# Reshaping a nanobody against UPF0147 protein GF311_01130

The nanobody covers a mostly helical surface of UPF0147 protein GF311_01130, where nonpolar side chains lie among glutamates, lysines and a histidine. All structures and binding outcomes here are computed predictions rather than laboratory measurements.

Target sequence: MSTGKEFTEEVKEAFENVEKLLNGMMKDRSVPRNIKRVAQRAIDALHNEEESPGVIASNVIYMVDDLSQDPNIPFHVRTSVYRILSLLENIQD

Starting nanobody: QLQLVESGGGLVQAGGSMRLSCAASRNIGYYVTGWHRQAPGKQRELVAKIRTWKTGYADSVKGRFTISRDNTKNTVYLQMNSLKVEDTAVYYCAAENGSTDDLYWGQGTQVTVSS

Predicted complex (target, then binder):
């Protein structure tokens, strides 16, 4: 188990999976544009190379929680949000 | 659109080293970027790729080639050591945007390894 400010293999895998989920939202024609705008900001935050893994995870969690509050959110997007949260919840500095 | 411009190619003797650069027209931090090559009569093949958390290499270049990226300069590098005649090819810089599946290519730079 890795802690602190290093990108362990487990963290890298989690971030790759989160990115795949966010990219899926971006490519999905059924996802409203305002939700895609939030997803893009989460992708940008995920790739902030100046931040530690814990800060990156916290920023992405904060952003994707906003997606779940949109009444127009498609069911499969809500499922993806929960998956992202699950992947990130234990990544701490 | 994203523009990619390679530089650094040329003639080098076997066993030598060469460094390729790929300058991007804007920030490439979230792109999967890398190098491909195409030898005469062969299909273009992946040589090396880099993303924020990982690098990957073709088996034929592992241990000899190193990919790196400087996001502050929007530049991807390929350091090629212990060059072999078989490494002779046109080398292309590529960048893929995962959110759109758009794939961008440079114009290519010739690397010729002589014995």
């Amino acid at each position: 188990m890795s802690t602190g400010k290093e990108f362990t293999e487990e963290v890298k895998e989690a971030f790759e999976n989160v990115e795949k989920l966010l990219n899926g939202m971006m490519k999905d024609r059924s996802v409203p544009r305002n939700i895609k705008r939030v997803a893009q900001r989460a992708i940008d935050a995920l790739h902030n190379e100046e931040e530690s893994p814990g800060v990156i995870a916290s920023n992405v969690i904060y952003m994707v929680d906003d997606l779940s509050q949109d009444p127009n959110i498609p069911f499969h997007v809500r499922t993806s949000v929960y998956r992202i949260l699950s992947l990130l919840e234990n990544i701490q500095d | 659109q994203l523009q990619l411009v390679e530089s650094g190619g040329g003639l080098v003797q076997a066993g030598g080293s060469m460094r390729l650069s790929c300058a991007a027209s804007r920030n490439i931090g979230y792109y999967v970027t890398g190098w491909h090559r195409q030898a005469p009569g062969k299909q273009r093949e992946l040589v090396a790729k880099i993303r924020t958390w990982k690098t990957g290499y073709a088996d034929s270049v592992k241990g000899r080639f190193t990919i790196s990226r400087d996001n502050t300069k929007n530049t991807v590098y390929l350091q090629m050591n212990s060059l072999k005649v078989e490494d002779t090819a046109v080398y292309y810089c590529a960048a893929e945007n995962g959110s759109t599946d758009d794939l961008y290519w440079g114009q290519g730079t010739q690397v010729t390894v002589s014995s």

Numbering is sequential along each chain, not an antibody scheme. Initially, the binder's CDR1 rests against target I43 and H47, CDR2 spans target F7 and residues from K12 to E19 and L46 to E49, and CDR3 meets target M26 and K27. Each round is compared with the parent sequence, the best design so far.

## Round 1: R51H and S99Y

How do R51H in CDR2 and S99Y in CDR3 affect the thermodynamic favourability of binding?

Result: It is predicted to fall sharply, so the parent stays. R51 grazes target E16 and E19, and S99 rests on target M26. The variant cannot be placed reliably, leaving the cause unclear.

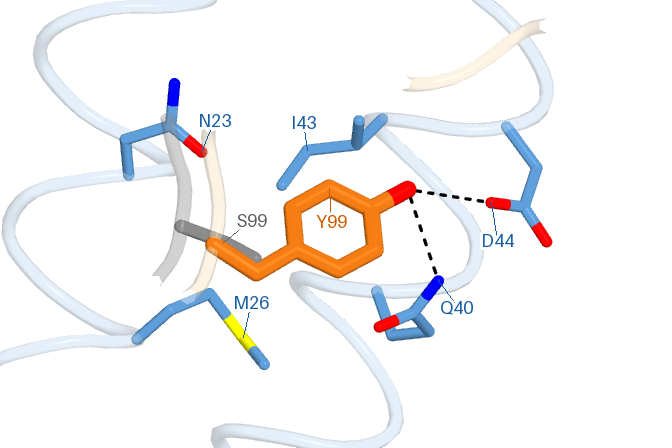
S99Y, old side chain gray and new orange, with target N23, M26, Q40, I43 and D44 in blue. Throughout, dashed lines are the polar contacts of just the one model drawn; the text counts only contacts that most of the models share.

## Round 2: S99G and D101E

How do S99G and D101E rate as modifications to CDR3?

Result: Very harmful, most likely, and neither is kept. The parent's S99 touches target M26, while D101 forms a salt bridge with target K27. Glycine may loosen the loop, but no dependable structure emerges to show this.

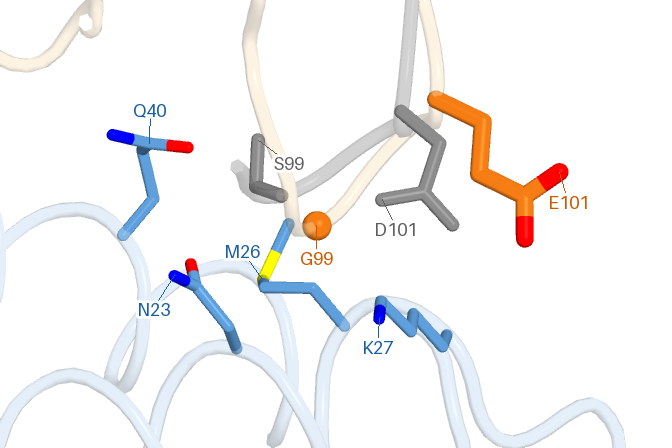
S99G and D101E with target N23, M26, K27 and Q40.

## Round 3: G29R and K54G

How do G29R in CDR1 and K54G in CDR2 alter the interaction?

Result: The predicted interaction is enhanced, and both carry forward. Where G29 only brushes target H47, R29 hydrogen-bonds to its backbone. Position 54 trades a salt bridge with target E16 for a backbone hydrogen bond with target K5. Binder R51 takes over E16, and Y30 bonds to target D44. Either replacement could be responsible.

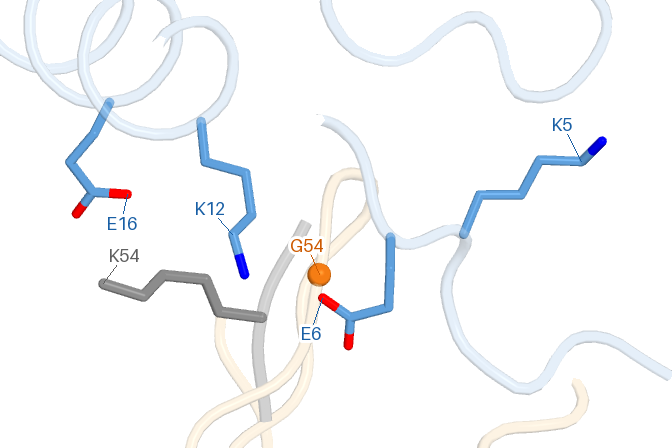
K54G with target K5, E6, K12 and E16.

## Round 4: G54Y and S99Y

What do G54Y and S99Y do to the favourability of binding?

Result: It goes down in the prediction, and the parent stands. Y54 lies against target K12 instead of bonding to K5, and Y99 spreads over target N23, M26 and K27. Neighbouring binder residues T55 and G98 lose backbone hydrogen bonds, suggesting that the rings disturb their loops.

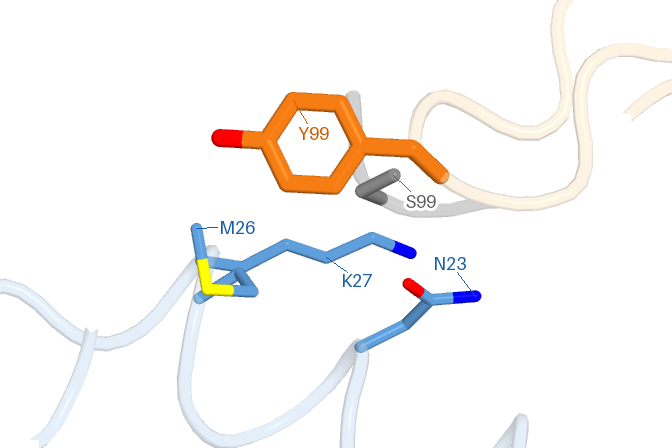
S99Y with target N23, M26 and K27.

## Round 5: G98Q and D101E

How would you rate G98Q and D101E, both in CDR3?

Result: Neutral, most likely, so the parent remains. Q98 leans on target E19 in place of glycine's backbone bond to target K27, and the longer E101 loses the K27 salt bridge. The gain may offset the losses, or these contacts may matter little.

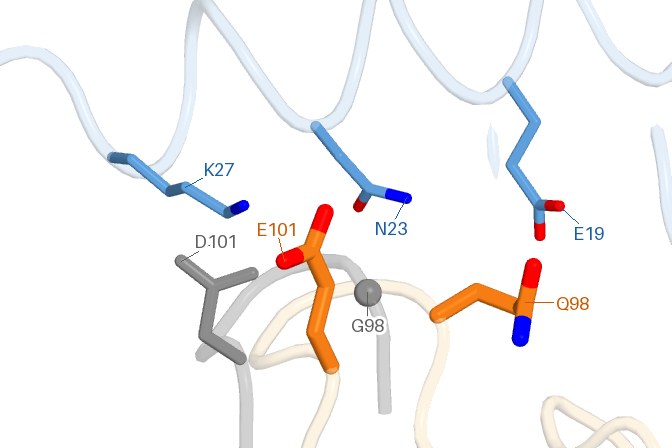
G98Q and D101E with target E19, N23 and K27.

## Round 6: T52S and D101S

What becomes of the interaction with T52S in CDR2 and D101S?

Result: It is predicted to stay about the same, and neither is adopted. S52 keeps threonine's hydrogen bond to target H47 and adds one to target E49. S101 reduces the salt bridge with target K27 to a hydrogen bond, and bonds to target K5 and E6 disappear. The effects may cancel.

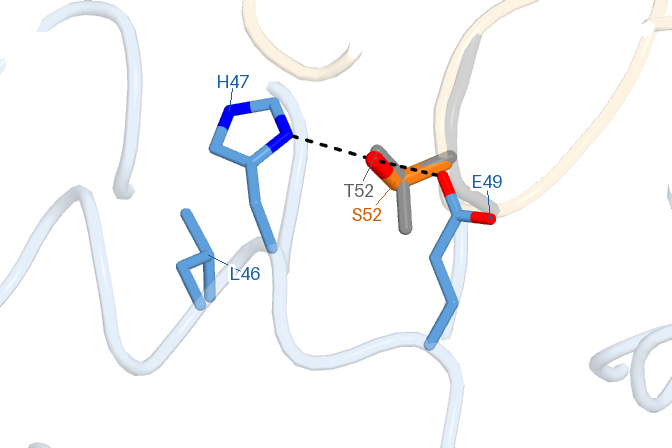
T52S with target L46, H47 and E49.

## Round 7: Y30G and R51P

How does the favourability of binding respond to Y30G in CDR1 and R51P?

Result: It is expected to go down, and both are dropped. G30 gives up tyrosine's packing against target I43, D44 and H47. Uncharged P51 cannot pair with target E16 and E19, and meets H47 and E49 as the binder shifts. Either loss could contribute.

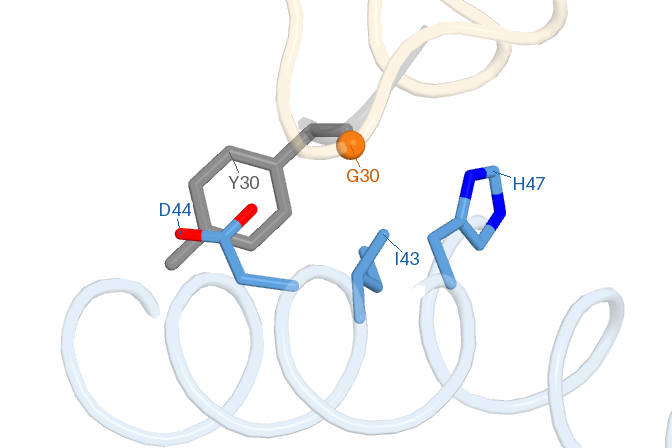
Y30G, the old binder overlaid on the new pose, with target I43, D44 and H47.

## Round 8: Y30T

How does Y30T rate as a modification?

Result: Beneficial, most likely, and it joins the parent sequence. T30 keeps contact with target H47 but loses tyrosine's hydrogen bond to target D44, while binder R29 settles against H47. A compact side chain may let CDR1 sit better. The bonds to target K5 and E6 also vanish, so they appear dispensable.

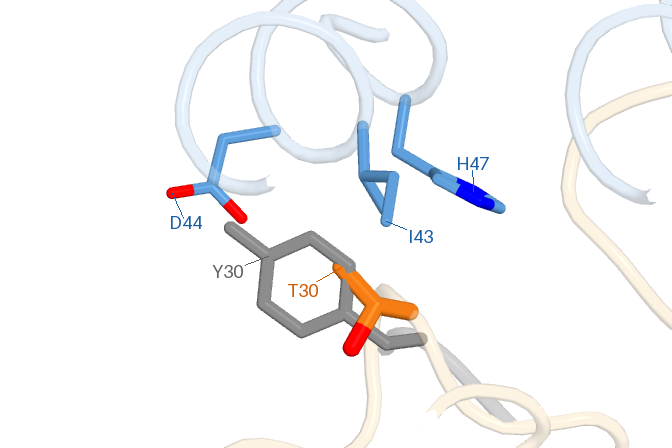
Y30T with target I43, D44 and H47.

## Round 9: R29S and G98S

How do R29S and G98S change the interaction?

Result: The modelled interaction is diminished, and the parent stays. S29 retains the backbone bond to target H47 but not arginine's packing. S98 gains a backbone bond to target K27, while binder S99 loses its hold on target N23 and M26. Either loop could account for the decline.

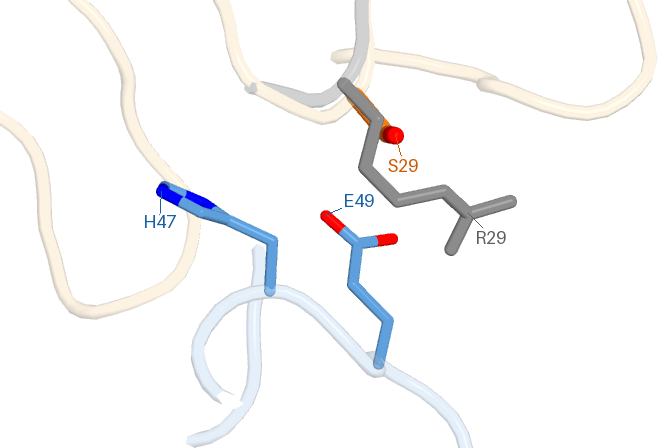
R29S with target H47 and E49.

## Round 10: R51L and G98Y

Is binding more or less favourable with R51L and G98Y?

Result: Far less, by prediction, so neither is kept. L51 touches target E16 but cannot reproduce arginine's salt bridge. Where G98 makes little contact, Y98 reaches target E16, E19 and K20. The binder shifts and its R29 and T30 leave target H47, which may outweigh the new contacts.

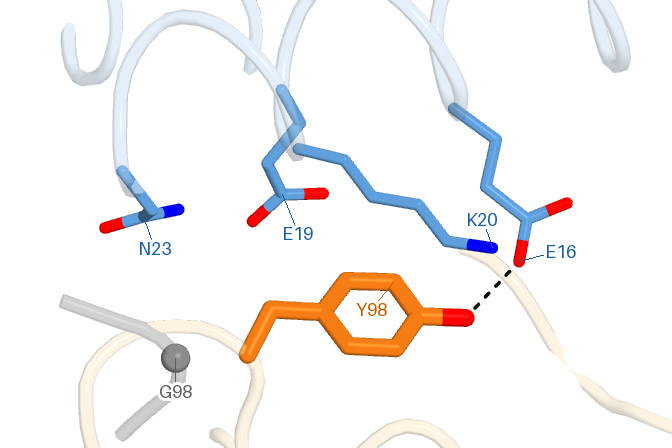
G98Y with target E16, E19, K20 and N23.

## Round 11: R29Y and T52D

How should R29Y and T52D be rated?

Result: Very harmful, most likely, and the parent holds. Both original residues pack against and hydrogen-bond to target H47. Aspartate might be repelled by nearby target E49, but without a trustworthy structure that remains conjecture.

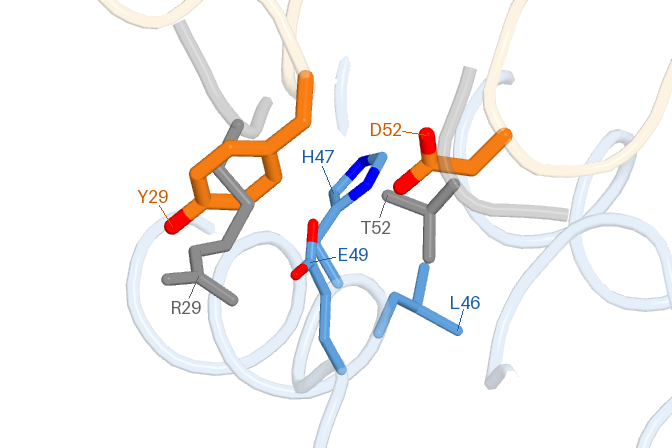
T52D and R29Y with target L46, H47 and E49.

## Round 12: R51K and T52S

How do R51K and T52S alter the interaction?

Result: The computed interaction is enhanced, and both enter the parent sequence. K51 bridges target E16 and E19, where arginine pairs only with E16. S52, lacking threonine's methyl, engages target E49 as well as H47, and binder framework residue R69 regains a salt bridge with E49. Better pairing with these acids plausibly explains the gain, though neither replacement is tested alone.

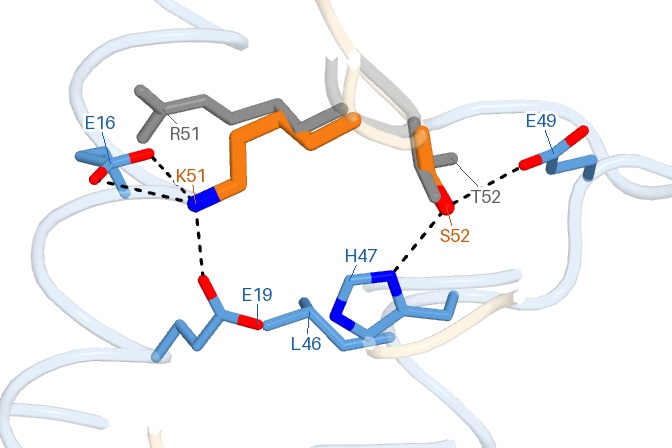
T52S and R51K with target E16, E19, L46, H47 and E49.

## Round 13: T30R and G98Y

How is the favourability of binding affected by T30R and G98Y?

Result: It is predicted to drop steeply, and both are discarded. R30 swaps packing against target I43 and H47 for a salt bridge with target D44. Y98, unlike glycine, reaches H47, while binder R29 loses its grip there. The new contacts seem to displace better ones.

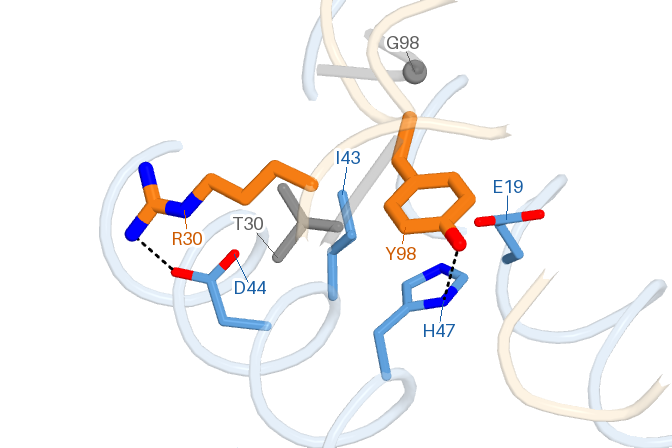
G98Y and T30R, the old binder overlaid on the new pose, with target E19, I43, D44 and H47.

## Round 14: S99F

What rating does S99F earn?

Result: Harmful, most likely, so serine stays. Phenylalanine still touches target M26 but loses both the side-chain and backbone hydrogen bonds to target N23. This spot appears to suit a small polar residue better than a ring.

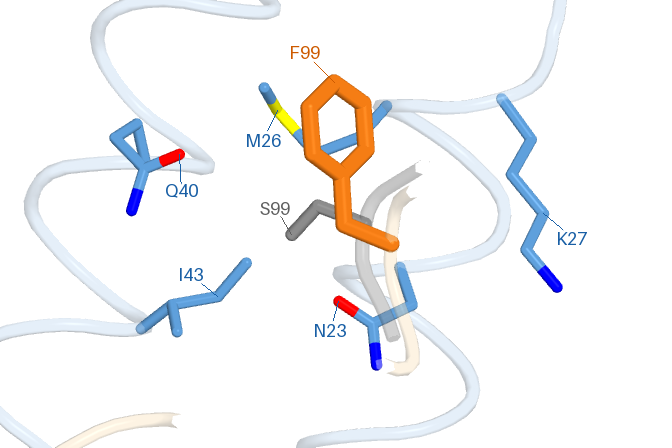
S99F with target N23, M26, K27, Q40 and I43.

## Round 15: G98Y

What does G98Y alone do to the interaction?

Result: The predicted interaction is diminished, so glycine stays. G98 only skims target N23 and K27. Y98 adds a backbone bond to K27, but binder S99 loses its own to N23. The ring may hinder the placement of its neighbour.

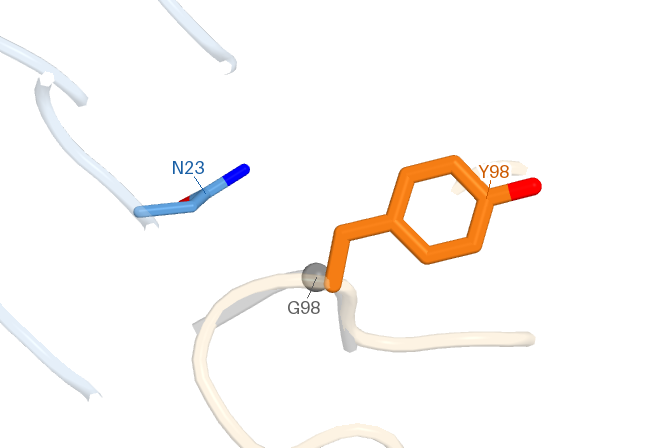
G98Y with target N23.

## Round 16: T30L and W53V

How do T30L and the CDR2 replacement W53V affect the favourability of binding?

Result: It is expected to fall greatly, and the parent remains. T30 touches target I43 and H47, while W53 nestles among target F7, K12, F15, E16, E19, L46 and H47 and hydrogen-bonds to E16. Valine probably cannot fill that space, but the variant has no reliable placement and leucine may share the blame.

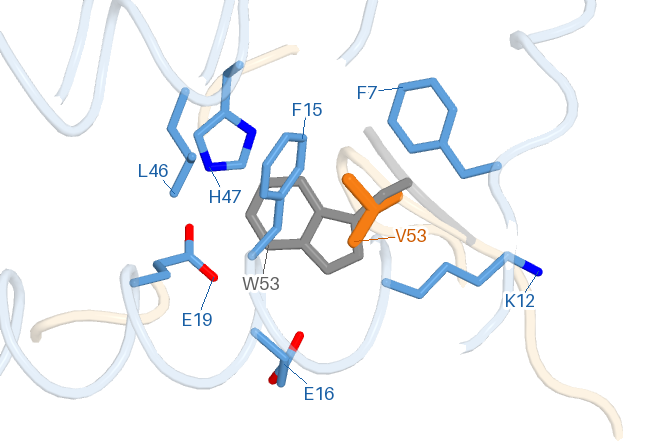
W53V, overlaid on the earlier design's pose, with target F7, K12, F15, E16, E19, L46 and H47.

## Round 17: K51R and S99Y

How do K51R and S99Y rate together?

Result: Very harmful, most likely, and neither carries forward. R51 preserves the salt bridges to target E16 and E19. Y99 keeps contact with target M26 but forfeits serine's bonds to N23, and binder R29 and W53 lose hydrogen bonds too. The resemblance to S99F points toward tyrosine without clearing arginine.

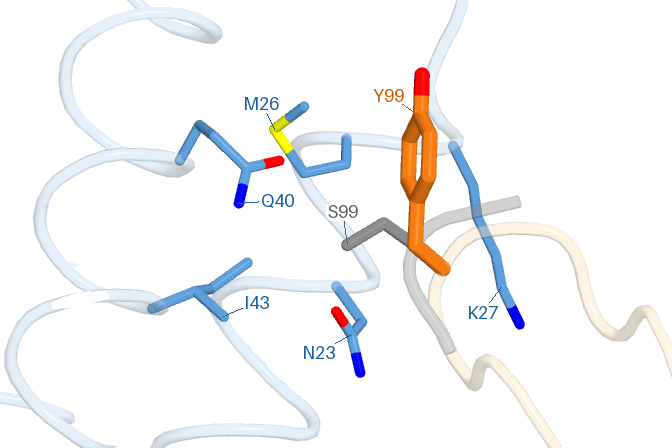
S99Y with target N23, M26, K27, Q40 and I43.

## Round 18: K51R and S52Y

How does the interaction change with K51R and S52Y?

Result: The modelled interaction is greatly diminished, and the parent stands. R51 again keeps its salt bridges. Y52 extends to target F7, N48 and I56 but loses serine's hydrogen bonds to H47 and E49. Broader packing seems a poor exchange for them, though arginine may contribute.

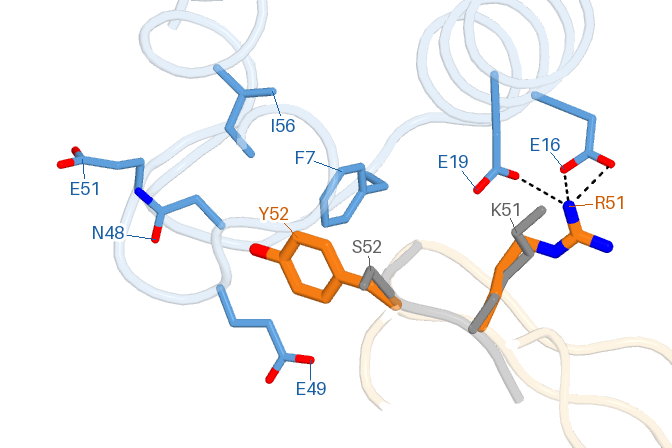
S52Y and K51R with target F7, E16, E19, N48, E49 and I56.

## What this target wants

The best design comes from round 12. It carries G29R, Y30T, R51K, T52S and K54G, and is predicted to bind far better than the start, with a confidently modelled interface.

Final nanobody: QLQLVESGGGLVQAGGSMRLSCAASRNIRTYVTGWHRQAPGKQRELVAKIKSWGTGYADSVKGRFTISRDNTKNTVYLQMNSLKVEDTAVYYCAAENGSTDDLYWGQGTQVTVSS

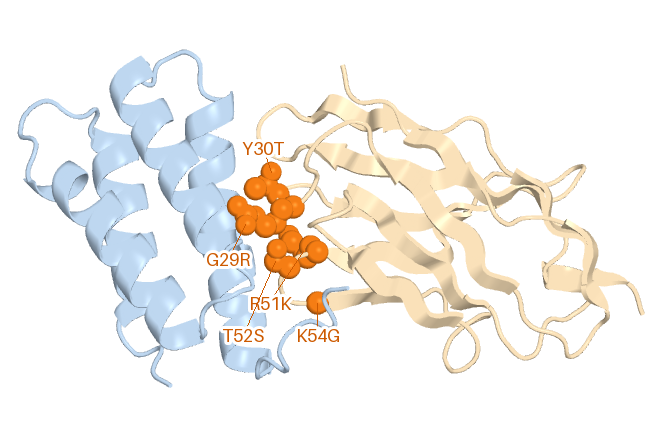
The final complex, target pale blue and binder pale orange, with side chains that differ from the start as orange spheres.

The predictions favour an interface centred on binder W53, whose large ring lies against target F7, F15 and L46. Beside it they favour a positive K51 for target E16 and E19, and a small hydroxyl-bearing S52 for target H47 and E49, supported by framework R69 and N71. In CDR1, a long R29 and a compact T30 hold target H47. In CDR3, a small polar S99 bonds to target N23, while the salt bridge from D101 to target K27 appears more negotiable.

The predictions disfavour aromatic rings at binder positions 98 and 99. On the weaker evidence of paired replacements, they also argue against shrinking W53, removing the charge at 51, or placing an acid or a ring at 52. Added contacts tend not to help when they cost the existing hold on target H47 or N23.